Designing a minibinder against a DUF2288 protein

A tryptophan, set on a strand just after a loop proline, is the landmark of this site on a DUF2288 domain-containing protein from Pseudomonadota. What should a binder place around it? Both the structures of the complex and the effects on binding described here are computed, not measured.

Target sequence: MADSPEQLRARLEAETGPISWSELERHFARGVVIHVARELDLVEVAARMVEDDKDTMTSWLDTGQVNPATDEQARDWQDRSARFRAVVAAPWVVVQEQ

Starting binder, 79 residues: SVLFILYKMMVSSFARRFTRAVERGDDDVVDVIEDFEEGVEFFKRALIARGDDDREAIRELDRLVTELIRLKRDYARSR

Modelled complex:
Amino acid sequence: MADSPEQLRARLEAETGPISWSELERHFARGVVIHVARELDLVEVAARMVEDDKDTMTSWLDTGQVNPATDEQARDWQDRSARFRAVVAAPWVVVQEQ
Amino acid sequence: SVLFILYKMMVSSFARRFTRAVERGDDDVVDVIEDFEEGVEFFKRALIARGDDDREAIRELDRLVTELIRLKRDYARSR
């Protein structure tokens, strides 16, 4: 019924794709955008979210490596017309700047 | 749950965003509220699908929806 860890990661990897800020903006306005720092693996973060790994997520949130997108970030992204890799971990849109 | 942790952070961010929009008199204030209401409904559906262990989170979402309805009403009166 549920995916194995390997199957989940493969599915998330296959569903990862590019998104521009202009496309991401509507999701940011809904409050569902999660930013991932460059040093982390986007697919691994999404997998931890799907698997409800509170300890790992709390650690990343505490260091700022993962954060719910802020207004300040959104303004910077708009100013630079930023582009991202994105994957959905419903209801979240999880993004990492390219 | 990870969903609940992230959701609480997002609520705080929304509160700041809303306050700033009202203070500026931005034309978008109603759109900001409506977009966030839509996000809350997605969260609520996700929590319900996960089962009973998230009853506290559902209660918190119900309180937030009530507050959003009040904020929309108060904003409408001030216009």

The binder's first helix lays L3, L6 and M10 against that tryptophan, the target's W92, and its second helix brings F42 and F43 to the target's P91. Each step makes one or two replacements in the working design, the best binder so far.

Step 1. What happens with R to K at position 20, in the first helix? Result: predicted affinity holds about level, and the working design keeps R20. The arginine forms a salt bridge with the target's D71, whereas the lysine lacks that bridge and lies near the target's similarly charged R75. This particular bridge therefore seems to contribute little.

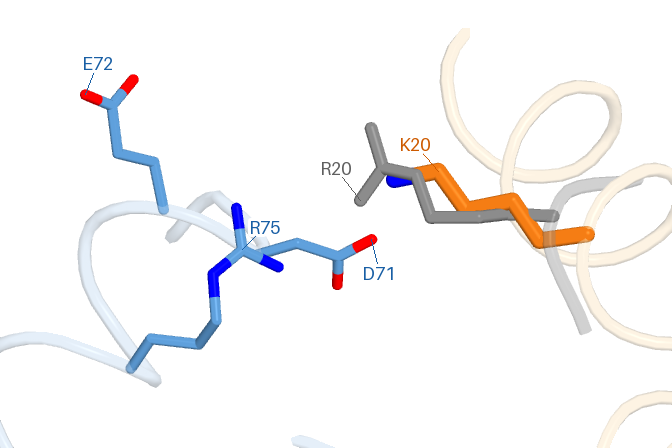
R to K at position 20, with the old side chain in gray, the new one in orange and the target's D71, E72 and R75 in blue. The close-ups each come from a single predicted structure, whose polar contacts are dashed; a bond that most other predictions lack is treated as absent in the text.

Step 2. How about L to Q at position 6, with R to P at position 50? Result: the pair ranks worse and is dropped. L6 nestles among the target's I34, M57, L61 and W92, and R50 grazes the target's D52, but the variant cannot be placed reliably. A polar amide in a greasy pocket and a proline in the second helix are both plausible causes.

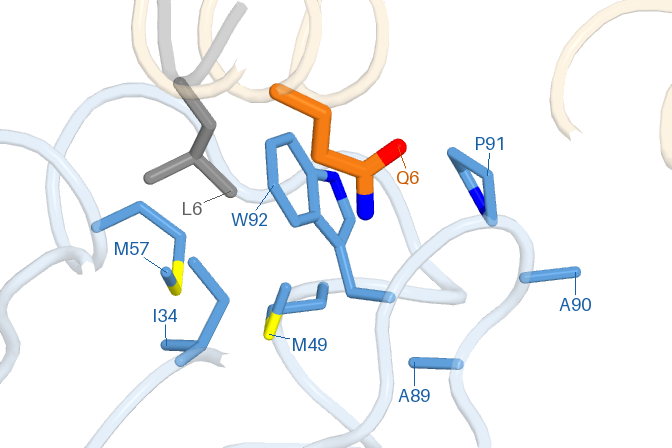
L to Q at position 6, with target residues including I34, M57 and W92.

Step 3. What follows from R to E at position 24 and F to Y at position 42? Result: computed binding goes up, and both enter the working design. Position 24, in the first helix, makes no lasting contact with the target either way. Position 42 rests on the target's P91 with either ring, so the contacts leave the gain unexplained.

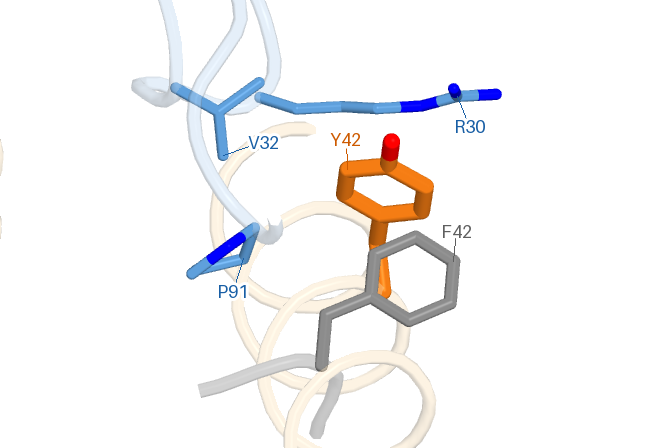
F to Y at position 42, beside the target's R30, V32 and P91.

Step 4. What do Y to R at position 7 and R to L at position 17 do in the first helix? Result: predicted affinity falls sharply, and neither is kept. Beforehand, Y7 brushes the target's W92, while R17 forms a salt bridge to the target's D71 and a hydrogen bond to its A29 backbone. Afterward, no dependable arrangement emerges. Leucine can make neither polar link, though a new charge near the tryptophan may also be costly.

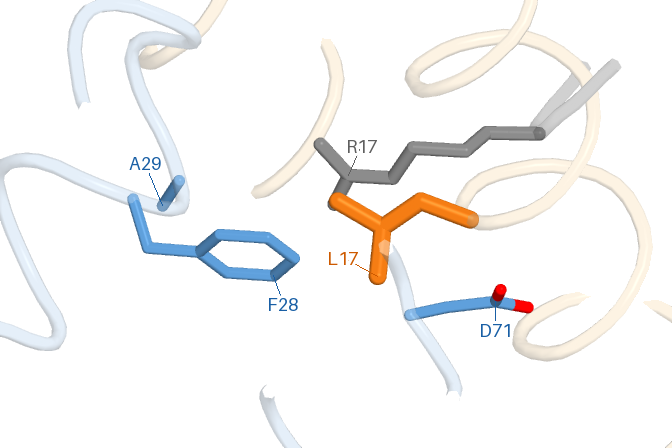
R to L at position 17, with the target's F28, A29 and D71.

Step 5. What about D to A at position 35, in the second helix? Result: the ranking hardly moves, so D35 stays. Aspartate and alanine both lean on the target's A29, which suggests that this contact has no need of a carboxylate.

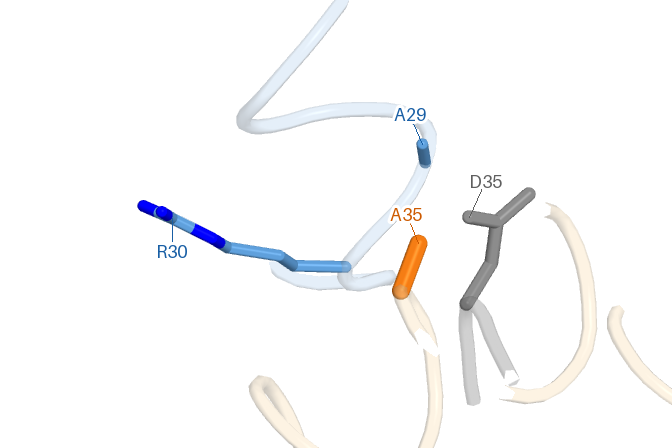
D to A at position 35, near the target's A29 and R30.

Step 6. How does the first helix respond to I to T at position 5 and L to Y at position 6? Result: computed binding goes down, and the working design stands. T5 gives up the isoleucine's contact with the target's K54. Y6 reaches more of the target, including V66, N67 and P68, and hydrogen bonds to its M57 backbone, but the binder's V2 loses the target's M49 and D52. The larger ring may lever the start of the helix away, although the threonine could share the blame.

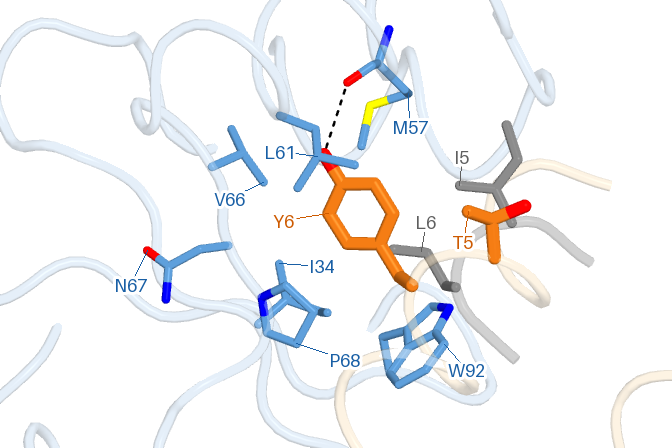
L to Y at position 6 and I to T at position 5, with target residues including M57, L61, P68 and W92.

Step 7. What comes of M to R at position 9? Result: this replacement is predicted to stabilize the complex and joins the working design. From the first helix, both side chains lie against the target's L61 and P68, while the binder's R17 loses some packing with the target's D71. Arginine's carbon stem can presumably stand in for methionine while its charged tip stays in water, but the contacts do not show why it does better.

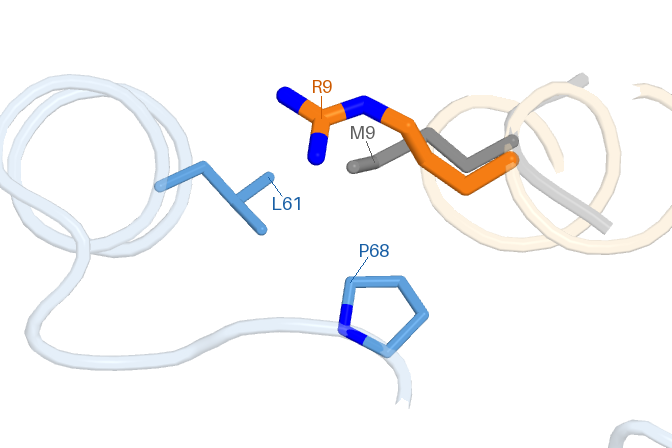
M to R at position 9, beside the target's L61 and P68.

Step 8. Where do Y to F at position 7 and A to V at position 46 lead? Result: the design ranks better, and both are carried forward. Either ring at position 7 only skims the target's W92. In the second helix, valine keeps alanine's contact with the target's P91 and adds its A90. The binder's R17 and Y42 also settle against the target's D71 and P91, respectively. Fuller nonpolar cover of the proline loop is a likely reason, though neither replacement is tested alone.

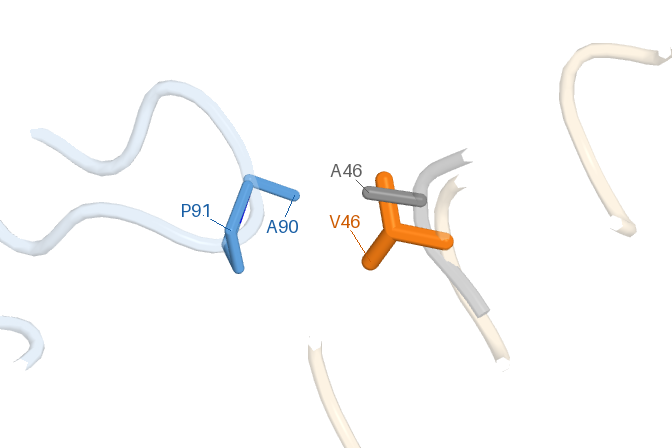
A to V at position 46, with the target's A90 and P91.

Step 9. What is the effect of V to R at position 2? Result: computed binding goes down steeply, and V2 stays. At the start of the first helix, valine fits among the target's M49, D52, D53, K54 and M57, with a backbone hydrogen bond to that D52. The arginine variant has no trustworthy placement. Despite the nearby acids, this niche probably suits a compact nonpolar group better than a long charged one.

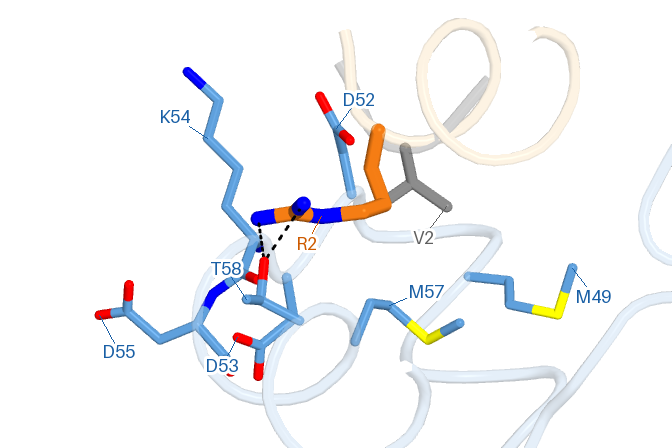
V to R at position 2, with target residues including M49, D52, K54 and M57.

Step 10. How about L to M at position 3 and S to N at position 13, both in the first helix? Result: predicted affinity rises, and the working design takes both. M3 keeps leucine's contact with the target's P91 but lets go of its W92. Where serine only grazes the target's P68, N13 hydrogen bonds to the target backbone at P68 and A69, and the binder's L6 now reaches that proline too. The amide's longer reach is an appealing explanation, but methionine may also contribute.

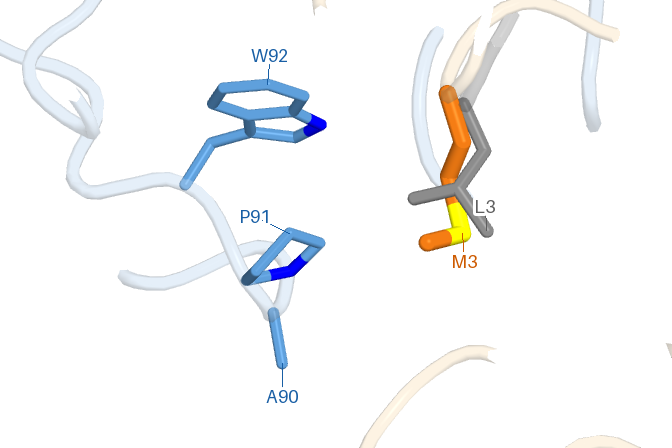
L to M at position 3, near the target's A90, P91 and W92.

Step 11. What happens with I to Q at position 5 plus D to A at position 35? Result: computed binding is essentially unchanged, and neither is adopted. Position 5 trades contact with the target's K54 for a hydrogen bond to its T58. Position 35 still meets the target's A29, and the binder's N13 picks up the target's T70, with no evident net benefit.

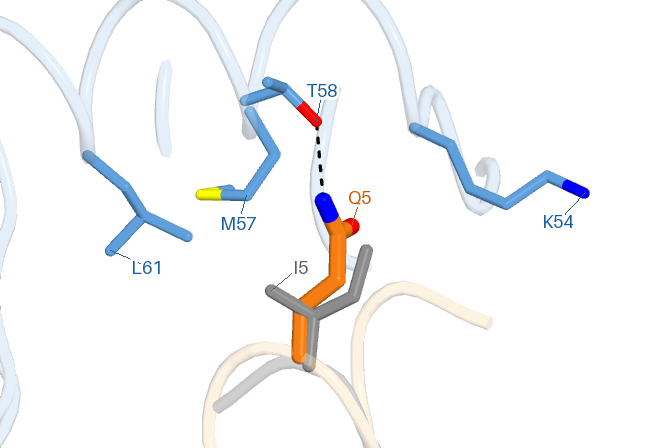
I to Q at position 5, with the target's K54, M57, T58 and L61.

Step 12. And I to Q at position 5 by itself? Result: it ranks about level with the working design, which keeps I5. Leaving the target's K54, glutamine lies against its M57 and hydrogen bonds to its T58, while the binder's L6 loses the target's L61. Gains and losses appear to cancel.

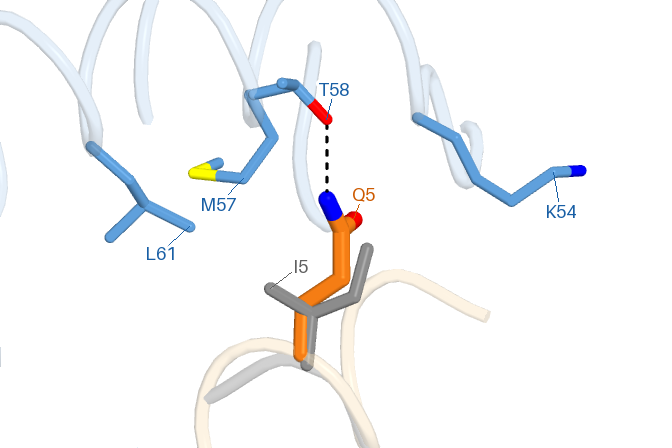
I to Q at position 5, near the target's K54, M57, T58 and L61.

Step 13. What do R to Y at position 9 and G to Q at position 39 bring? Result: they are predicted to destabilize the complex greatly and are discarded. Y9 retains the target's L61 and P68. In the second helix, glycine scarcely reaches the target's R30, whereas Q39 presses on its R30 and G31 and hydrogen bonds to its A29 backbone. Among shifts elsewhere, the binder's N13 loses its hydrogen bonds to the target backbone. Added bulk at either position may push the binder out of register.

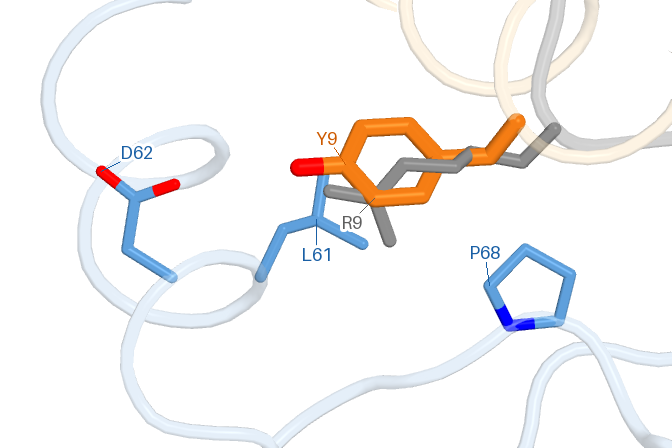
R to Y at position 9, beside the target's L61, D62 and P68.

Step 14. How does the binder fare with L to A at position 6 and F to M at position 36? Result: it ranks far worse, and both are set aside. Alanine still reaches the target's W92 but loses its I34, L61 and P68. In the second helix, M36 gives up phenylalanine's light touch on the target's A29 and R30. An underfilled hydrophobic pocket is a likely cost, though position 36 may matter too.

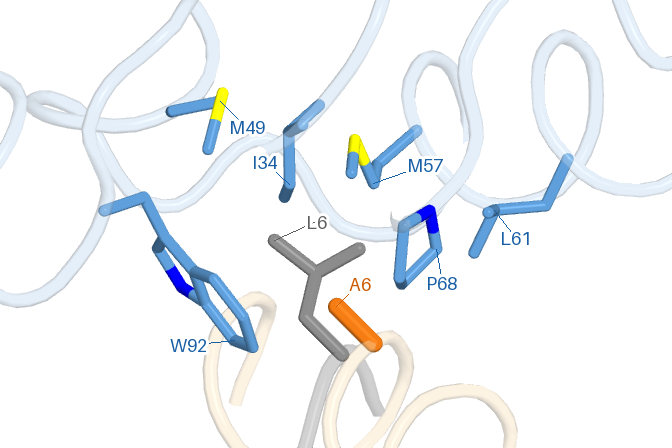
L to A at position 6, with target residues including I34, L61, P68 and W92.

Step 15. What about E to F at position 24 and R to K at position 50? Result: predicted affinity stays about the same, so the working design is unchanged. F24 loses glutamate's faint contact with the target's R75. Lysine preserves arginine's hydrogen bond to the target's A90 backbone, suggesting that either long, basic donor serves there.

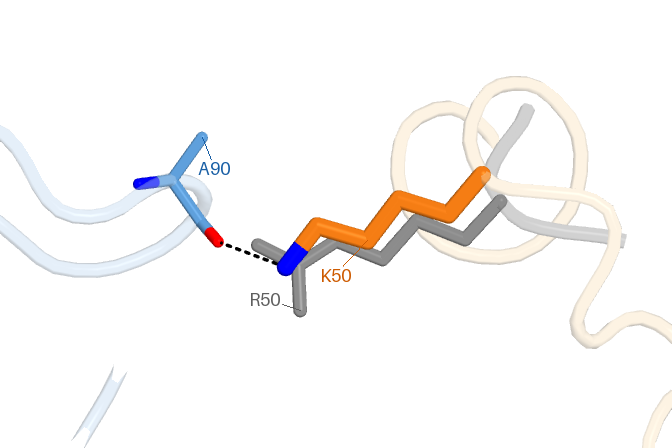
R to K at position 50, with the target's A90.

Step 16. What follows from F to L at position 36 and R to E at position 50? Result: predicted affinity falls a long way, and neither is kept. Neither new side chain holds a contact with the target, and the binder's D35 and V46 lose the target's A29 and A90, respectively. Glutamate cannot donate arginine's hydrogen bond to the target backbone, which may loosen the second helix. Yet F36 is also replaced in the large drop of step 14, so its ring might support the binder's own fold.

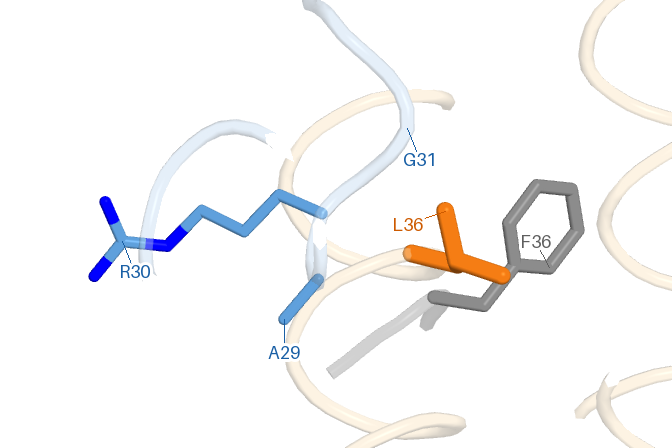
F to L at position 36, near the target's A29, R30 and G31.

Step 17. What comes of F to V at position 43? Result: computed binding goes down, and F43 stays. From the second helix, phenylalanine spans the target's P91 and W92, while valine reaches only the proline. Losing the contact between the aromatic rings probably accounts for the drop.

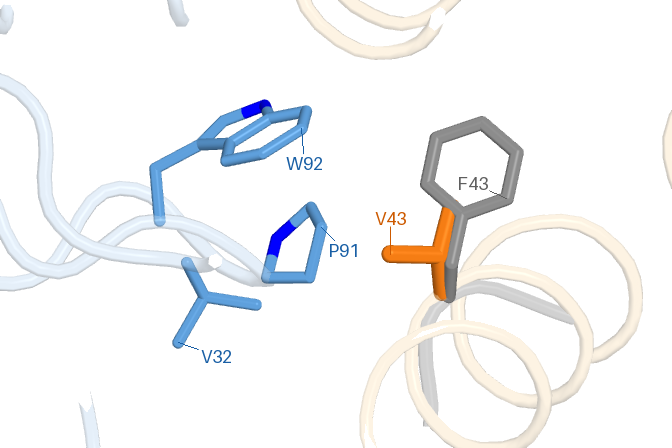
F to V at position 43, with the target's V32, P91 and W92.

The best design overall is the one reached in step 10, and it ranks far better than the start, with a confidently predicted interface. It carries L to M at position 3, Y to F at position 7, M to R at position 9, S to N at position 13, R to E at position 24, F to Y at position 42 and A to V at position 46.

Final binder: SVMFILFKRMVSNFARRFTRAVEEGDDDVVDVIEDFEEGVEYFKRVLIARGDDDREAIRELDRLVTELIRLKRDYARSR

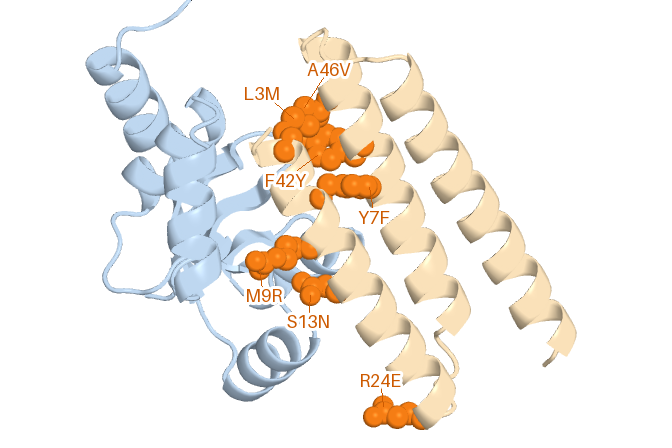
The whole final complex, with the target in pale blue, the binder in pale orange and the side chains that differ from the start as orange spheres.

So what does this target want from a binder? The predictions favor nonpolar side chains of fitting size: valine at position 2 by the target's M49 and M57, leucine at position 6 among its I34, L61 and W92, phenylalanine at position 43 across its P91 and W92, and valine at position 46 by its A90. Around these, they favor arginine at position 9, asparagine at position 13 for the target's backbone, arginine at position 17 for its D71, and a basic donor at position 50. Positions 5, 20 and 35 each tolerate at least one alternative.

The predictions disfavor arginine at position 2 and valine at position 43. Evidence from paired replacements, which is less certain, also argues against making position 6 polar, smaller or larger, putting arginine at position 7 or leucine at position 17, adding bulk at positions 9 and 39, removing the binder's F36, and placing proline or glutamate at position 50. A replacement that adds contacts locally can still lower predicted affinity, so judge it by the whole interface.